The surface that this nanobody covers is built largely from loops, with a short strand of hydrophobic residues alongside them. It belongs to a sugar 3,4-ketoisomerase QdtA cupin domain-containing protein from Larkinella.

Target sequence: MATLYTLKSVKDQITELEKLTGLSFQRSYLIYKVPPGQLRGQHRHQNNHSILFCLTGTVTVFVQSAGCDAFYHLNNPNQALHLIPSDWRLLYDFSPDCIVLALASDLYSRLDYISEPYRPVLLPDKESVLN

Starting nanobody: EVQVVESGGGLVQPGGSLRLSCAASGFTSSGASIRYAWYRQAPGNQHERVAIISNLGVLIYRDSVKGRFTISRDNAKNTGYLQMNSLKSEDTAVYYCATIDFGDDPPRNVPPYWGQGTQVTVSS

Modelled complex:
Amino acid sequence: MATLYTLKSVKDQITELEKLTGLSFQRSYLIYKVPPGQLRGQHRHQNNHSILFCLTGTVTVFVQSAGCDAFYHLNNPNQALHLIPSDWRLLYDFSPDCIVLALASDLYSRLDYISEPYRPVLLPDKESVLN
Amino acid sequence: EVQVVESGGGLVQPGGSLRLSCAASGFTSSGASIRYAWYRQAPGNQHERVAIISNLGVLIYRDSVKGRFTISRDNAKNTGYLQMNSLKSEDTAVYYCATIDFGDDPPRNVPPYWGQGTQVTVSS
Repeated sequence: MATLYTLKSVKDQITELEKLTGLSFQRSYLIYKVPPGQLRGQHRHQNNHSILFCLTGTVTVFVQSAGCDAFYHLNNPNQALHLIPSDWRLLYDFSPDCIVLALASDLYSRLDYISEPYRPVLLPDKESVLN
Repeated sequence: EVQVVESGGGLVQPGGSLRLSCAASGFTSSGASIRYAWYRQAPGNQHERVAIISNLGVLIYRDSVKGRFTISRDNAKNTGYLQMNSLKSEDTAVYYCATIDFGDDPPRNVPPYWGQGTQVTVSS
């Protein structure tokens, strides 16, 4: 089950996250300059935990767990979305200026990725959400 | 070289049906890695998104076409489809297919490949 944290620290966000989650992070990467209408993610993991920050702009994260679906609208860099391995995630509706920072608990491994969602995915689409 | 070619447009009466095809060639990945999207543009308007089918089968429809249009794909043929039923005069537009290969390494900001468009005209 994904958890959205609103971080209190302005200087020690990683320390706060490590206390909240018990995780140590092994890598980071950025998602940026995503063309309009494009999707990112579309997977879950066997072992890896992820933290997503939206450093600027906005993005919507669709999360599918075994029991439920959820939407997270990230629009402030103090929001940290923790995705556990079983959370199937899809990022969409990126604003043009959106930069996402991802932190990961594990080194990259192709074998850790699971592409199949739990259920068929049909996302809502209003013109006000996507151009 | 990568090529995207739309076909299947034409003239149809209101309430009629058309099936558009989007033939994608020249990608180096397997056909299962391709996302298909349909956009349309009527004269004097901006492009608007009609439907998306992701490489994993995630579906998004414009609200005004939901229930009337169905996007699908045939990964063996590298071809996307848009079945358009119950057509209305407001569906008149040039329809464009845009494709993205999601089989590349970690996320890349590669612009989609576009076709030349196919005209759909709904009129009595």

Residues are numbered sequentially along each chain, not by an antibody scheme. All structures and binding outcomes here are computed, not measured.

At the start, the binder's CDR2 pairs with the target strand from Val121 to Leu123 and meets target Gln42. CDR3 lies along the target loop from Tyr32 to Arg40, which CDR1 also touches. Each round makes one edit to the best binder so far, called the incumbent.

Round 1. If you change Leu56 to Asn, predicted binding goes down. This CDR2 leucine rests against target Gln42 and Ser115, whereas the variant cannot be placed reliably on the target. Asparagine is similar in size but polar, so the loss of hydrophobic surface is a plausible cause.

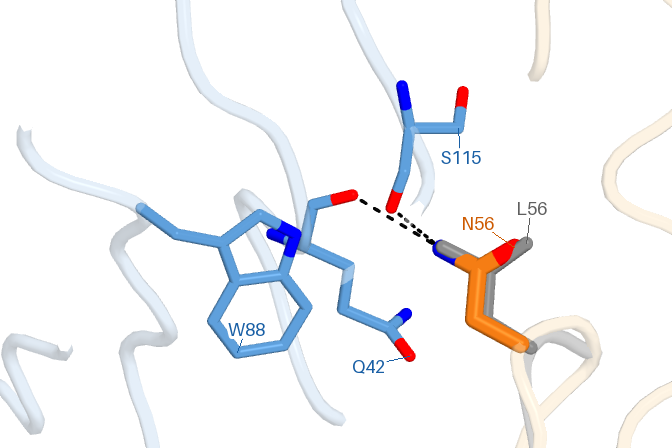
Leu56 to Asn, with the old side chain in gray, the new one in orange, and target Gln42, Trp88 and Ser115 in blue. Here and below, any dashes link polar atoms that lie close in one sampled model; a bond that most other predictions lack is treated as absent in the text.

Round 2. With Leu56 to Asp, modelled binding weakens sharply. Again the packing against target Gln42 and Ser115 gives way to an uncertain placement. A charged group is costlier to withdraw from water than an amide, which may explain the larger loss.

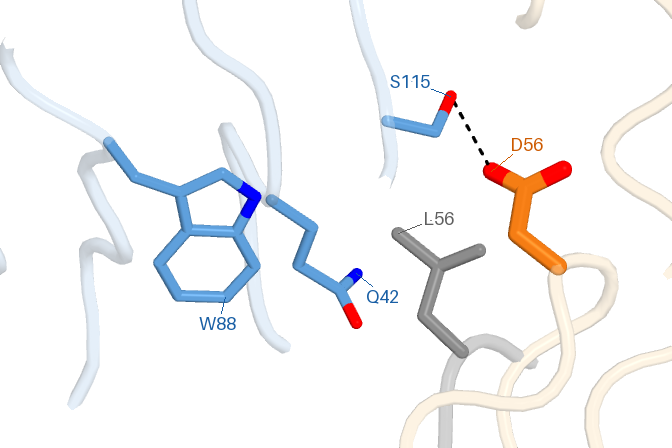
Leu56 to Asp, beside target Gln42, Trp88 and Ser115.

Round 3. For Val58 to Met, the computed binding outlook is strongly negative. The CDR2 valine nestles among target Leu90, Val121 and Leu123, but no dependable complex emerges with methionine. Both side chains are hydrophobic, which suggests that the longer one does not fit.

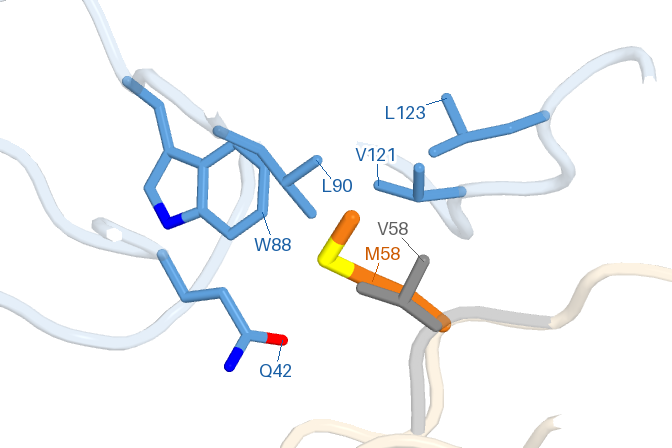
Val58 to Met, laid onto the incumbent's pose near target Leu90, Val121 and Leu123.

Round 4. Introducing Leu59 to Arg greatly decreases predicted affinity. This CDR2 leucine forms backbone-to-backbone hydrogen bonds with target Val121 and Leu123 while leaning on Leu122. The variant's position is unresolved. Arginine has the same backbone groups, so the likelier problem is a charged side chain beside the target's leucine.

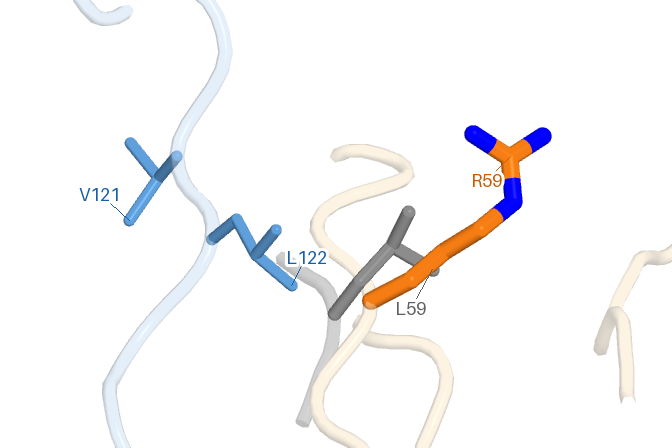
Leu59 to Arg, laid onto the incumbent's pose near target Val121 and Leu122.

Round 5. The predicted effect of Arg108 to Thr is about neutral. Either residue at this CDR3 position hydrogen-bonds to target Arg40 through its backbone, so the side chain seems to matter little. A close approach of like charges, binder Asp63 and target Glu127, disappears without evident benefit. The starting design remains the incumbent.

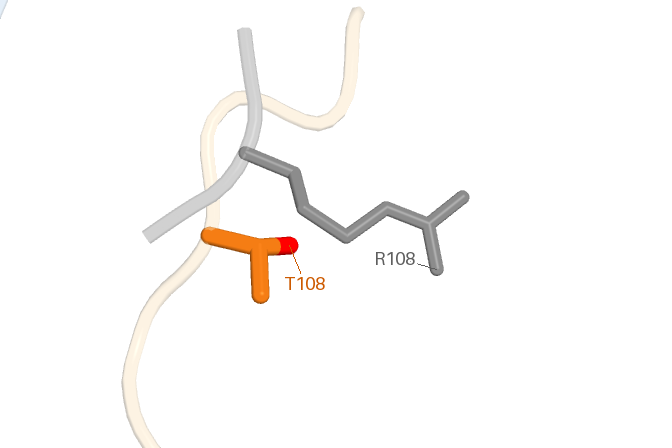
Arg108 to Thr, with no target residue near enough to draw.

Round 6. Carrying Arg35 to Gln, the binder is expected to attach far more firmly. The CDR1 arginine hydrogen-bonds to the backbone of target Gly37, while glutamine only grazes Gly37 and Leu39. Elsewhere, binder Phe102 comes to rest on target Gln38. A shorter, neutral side chain may let the loops seat better, though the contacts do not fully explain so large a gain. This variant becomes the incumbent.

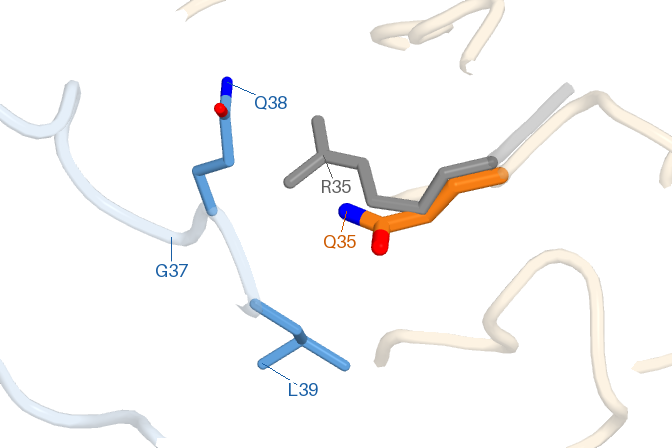
Arg35 to Gln, beside target Gly37, Gln38 and Leu39.

Round 7. If you change Ile60 to Val, computed binding goes down. The CDR2 isoleucine touches target Leu123, and valine touches both Leu123 and Asp125. Binder Asp105 gains a salt bridge to target Arg110, but binder Phe102 leaves target Gln38. The new contacts apparently fail to repay that loss and the smaller hydrophobic side chain.

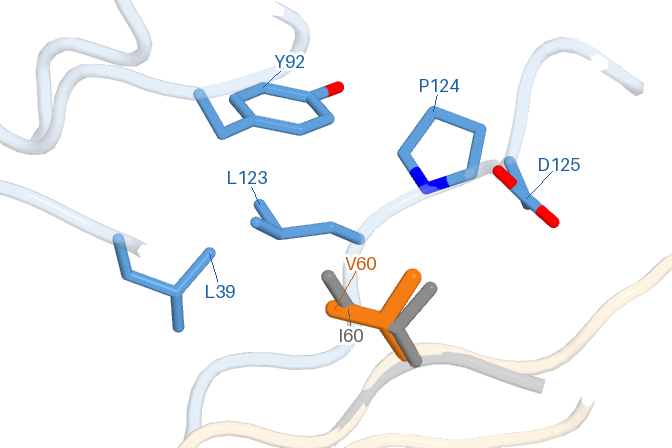
Ile60 to Val, with target Leu39, Tyr92, Leu123 and Asp125.

Round 8. With Phe102 to Pro, predicted binding holds roughly steady. The CDR3 phenylalanine lies against target Gln38, whereas proline makes no lasting contact. The aromatic ring therefore seems dispensable, which cautions against crediting it for the previous two outcomes. The incumbent keeps Phe102.

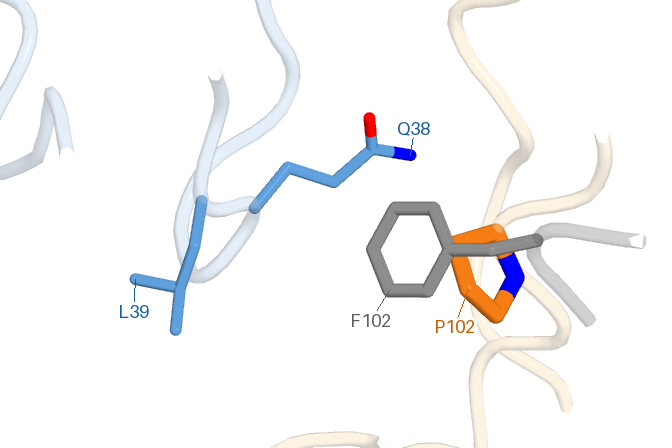
Phe102 to Pro, near target Gln38 and Leu39.

Round 9. For Phe102 to Leu, the modelled binding outlook is positive. Leucine preserves the contact with target Gln38. In addition, binder Gln35 now hydrogen-bonds to the backbone of target Gly37, and binder Leu59 lies against target Leu122, as in the starting design. A smaller hydrophobic group may allow a closer fit. The edit joins Gln35 in the new incumbent.

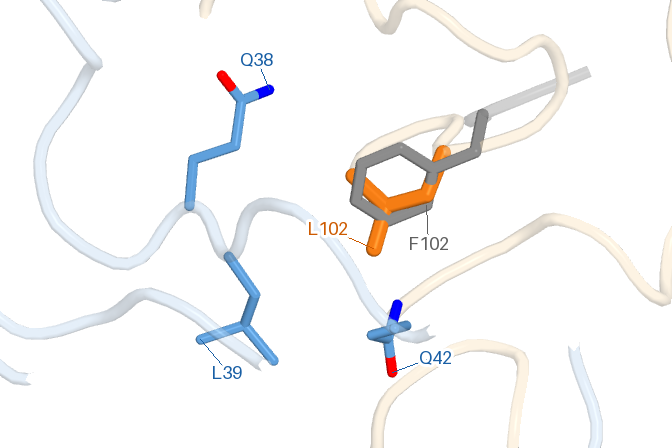
Phe102 to Leu, near target Gln38, Leu39 and Gln42.

Round 10. Introducing Pro111 to Asp leaves predicted affinity essentially unchanged. This CDR3 proline has no stable partner on the target, and aspartate merely brushes target Pro35. A charge at the rim can probably stay in water, neither helping nor hurting. The edit is not retained.

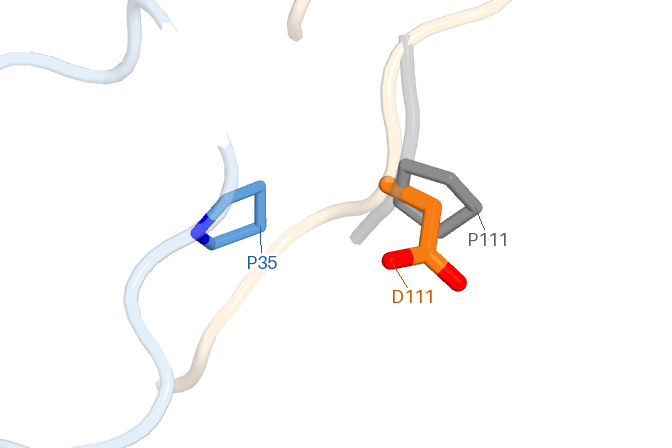
Pro111 to Asp, near target Pro35.

Round 11. The computed effect of Pro107 to Phe is about neutral. The CDR3 proline sits against target Arg40. Phenylalanine instead makes a backbone hydrogen bond to that arginine and reaches target Tyr108 and Tyr113, while binder Leu102 loses touch with target Gln38. The gains and losses may cancel, and the incumbent stands.

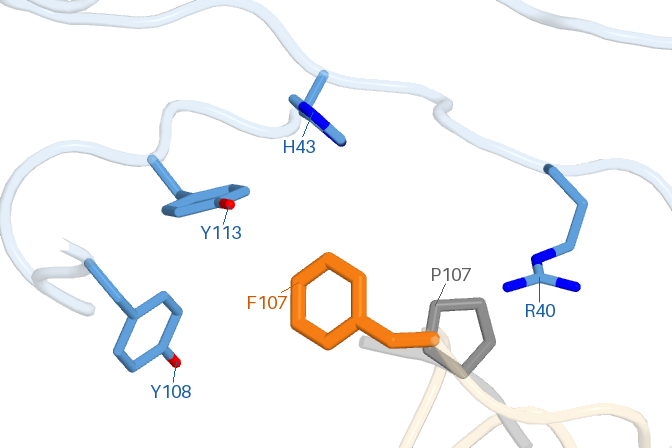
Pro107 to Phe, among target Arg40, His43, Tyr108 and Tyr113.

Round 12. Carrying Ser54 to Tyr, the binder is expected to attach far less firmly. The CDR2 serine hydrogen-bonds to target Gln42, and the variant yields no trustworthy arrangement. Tyrosine also has a hydroxyl, but carries it beyond a ring for which there is probably no room.

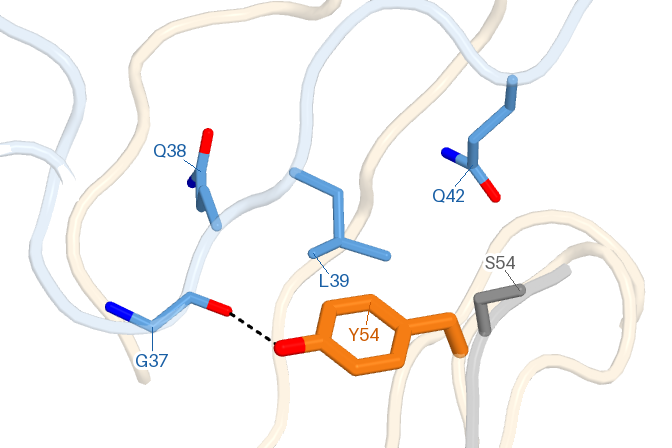
Ser54 to Tyr, with target Gly37, Gln38, Leu39 and Gln42.

Round 13. If you change Leu56 to His, predicted binding goes down. Histidine keeps leucine's contact with target Gln42 but loses Ser115. At target Asp125, a backbone hydrogen bond from binder Asp63 gives way to packing by binder Ile60. The polar ring appears to be only a partial substitute for leucine.

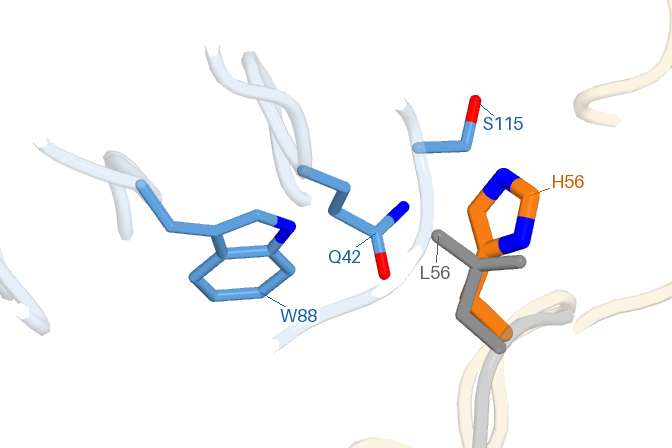
Leu56 to His, beside target Gln42, Trp88 and Ser115.

Round 14. With Asn55 to Thr, modelled binding weakens greatly. The CDR2 asparagine hydrogen-bonds to target Gln42, which threonine scarcely reaches. Polarity alone seems insufficient here, since threonine holds its hydroxyl closer to the backbone than asparagine holds its amide.

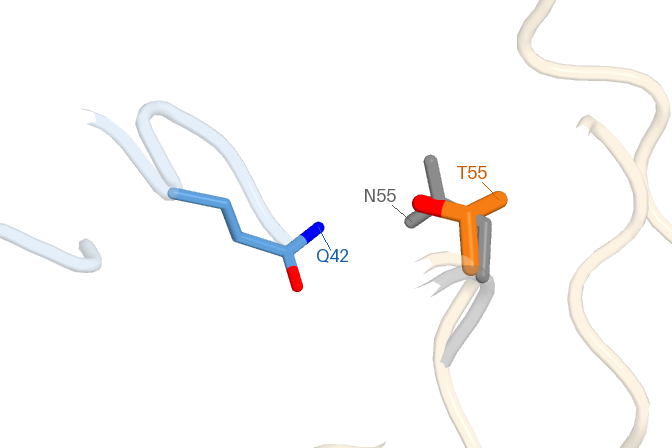
Asn55 to Thr, beside target Gln42.

Round 15. For Leu56 to Thr, the predicted binding outlook is strongly negative. Threonine still touches target Gln42 and even hydrogen-bonds to it, but misses Ser115. Target Asp125 again trades its bond with binder Asp63 for contact with binder Ile60. Every replacement tried at position 56 is more polar than leucine and fares worse, suggesting that hydrophobic packing is worth more here than an added hydrogen bond.

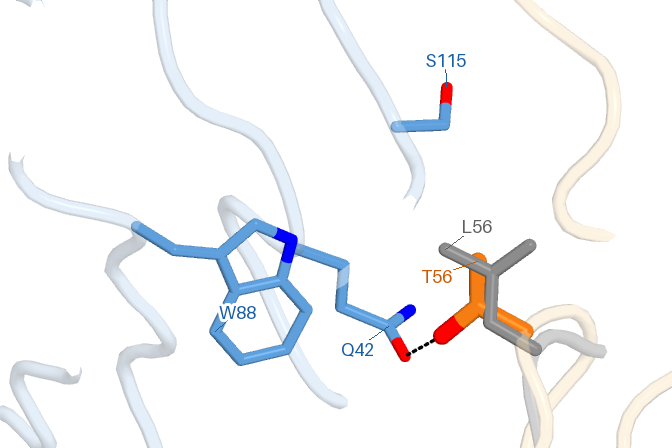
Leu56 to Thr, beside target Gln42, Trp88 and Ser115.

Round 16. Introducing Ile100 to Lys greatly decreases computed affinity. The CDR3 isoleucine presses against target Gln38, whereas lysine hydrogen-bonds to it. Binder Leu102 also loses its contact with that glutamine, and the same trade recurs at target Asp125. One polar bond probably cannot repay the lost packing and the cost of partly burying a charge.

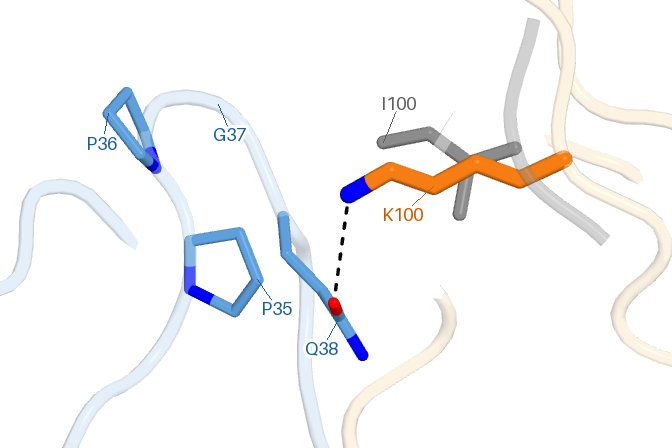
Ile100 to Lys, with target Pro35, Pro36, Gly37 and Gln38.

The best design overall carries Arg35 to Gln and Phe102 to Leu. It is predicted to bind far better than the starting nanobody, and its interface is modelled with confidence.

Final nanobody: EVQVVESGGGLVQPGGSLRLSCAASGFTSSGASIQYAWYRQAPGNQHERVAIISNLGVLIYRDSVKGRFTISRDNAKNTGYLQMNSLKSEDTAVYYCATIDLGDDPPRNVPPYWGQGTQVTVSS

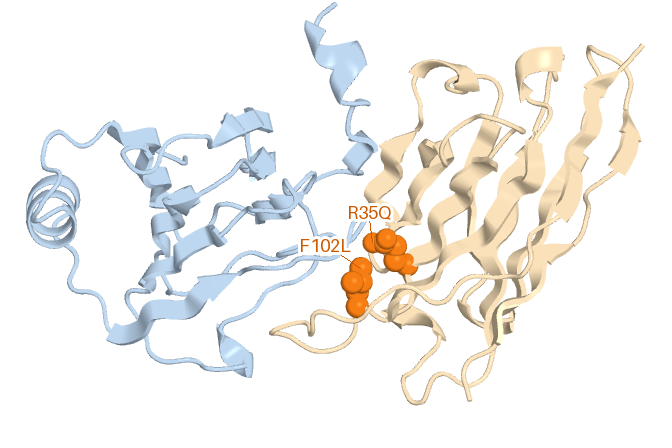
The final complex, with the target in pale blue, the binder in pale orange, and binder Gln35 and Leu102 as orange spheres.

The predictions favor a binder anchored by CDR2, where every edit tried is a loss. Binder Val58, Leu59 and Ile60 supply branched hydrophobic side chains along the target strand from Val121 to Leu123. Around target Gln42, the preferred binder residues are a small hydrogen-bonding Ser54, an amide at Asn55 and a hydrophobic Leu56. Facing target Gly37 and Gln38, the models favor neutral Gln35 over arginine, together with aliphatic Ile100 and Leu102. Binder positions 107, 108 and 111 tolerate the edits tried but gain nothing from them.

The predictions advise against introducing charge at binder positions 56, 59 and 100, adding bulk at 54 or 58, shortening 55 or 60, and giving up hydrophobic packing for a hydrogen bond at 56 or 100.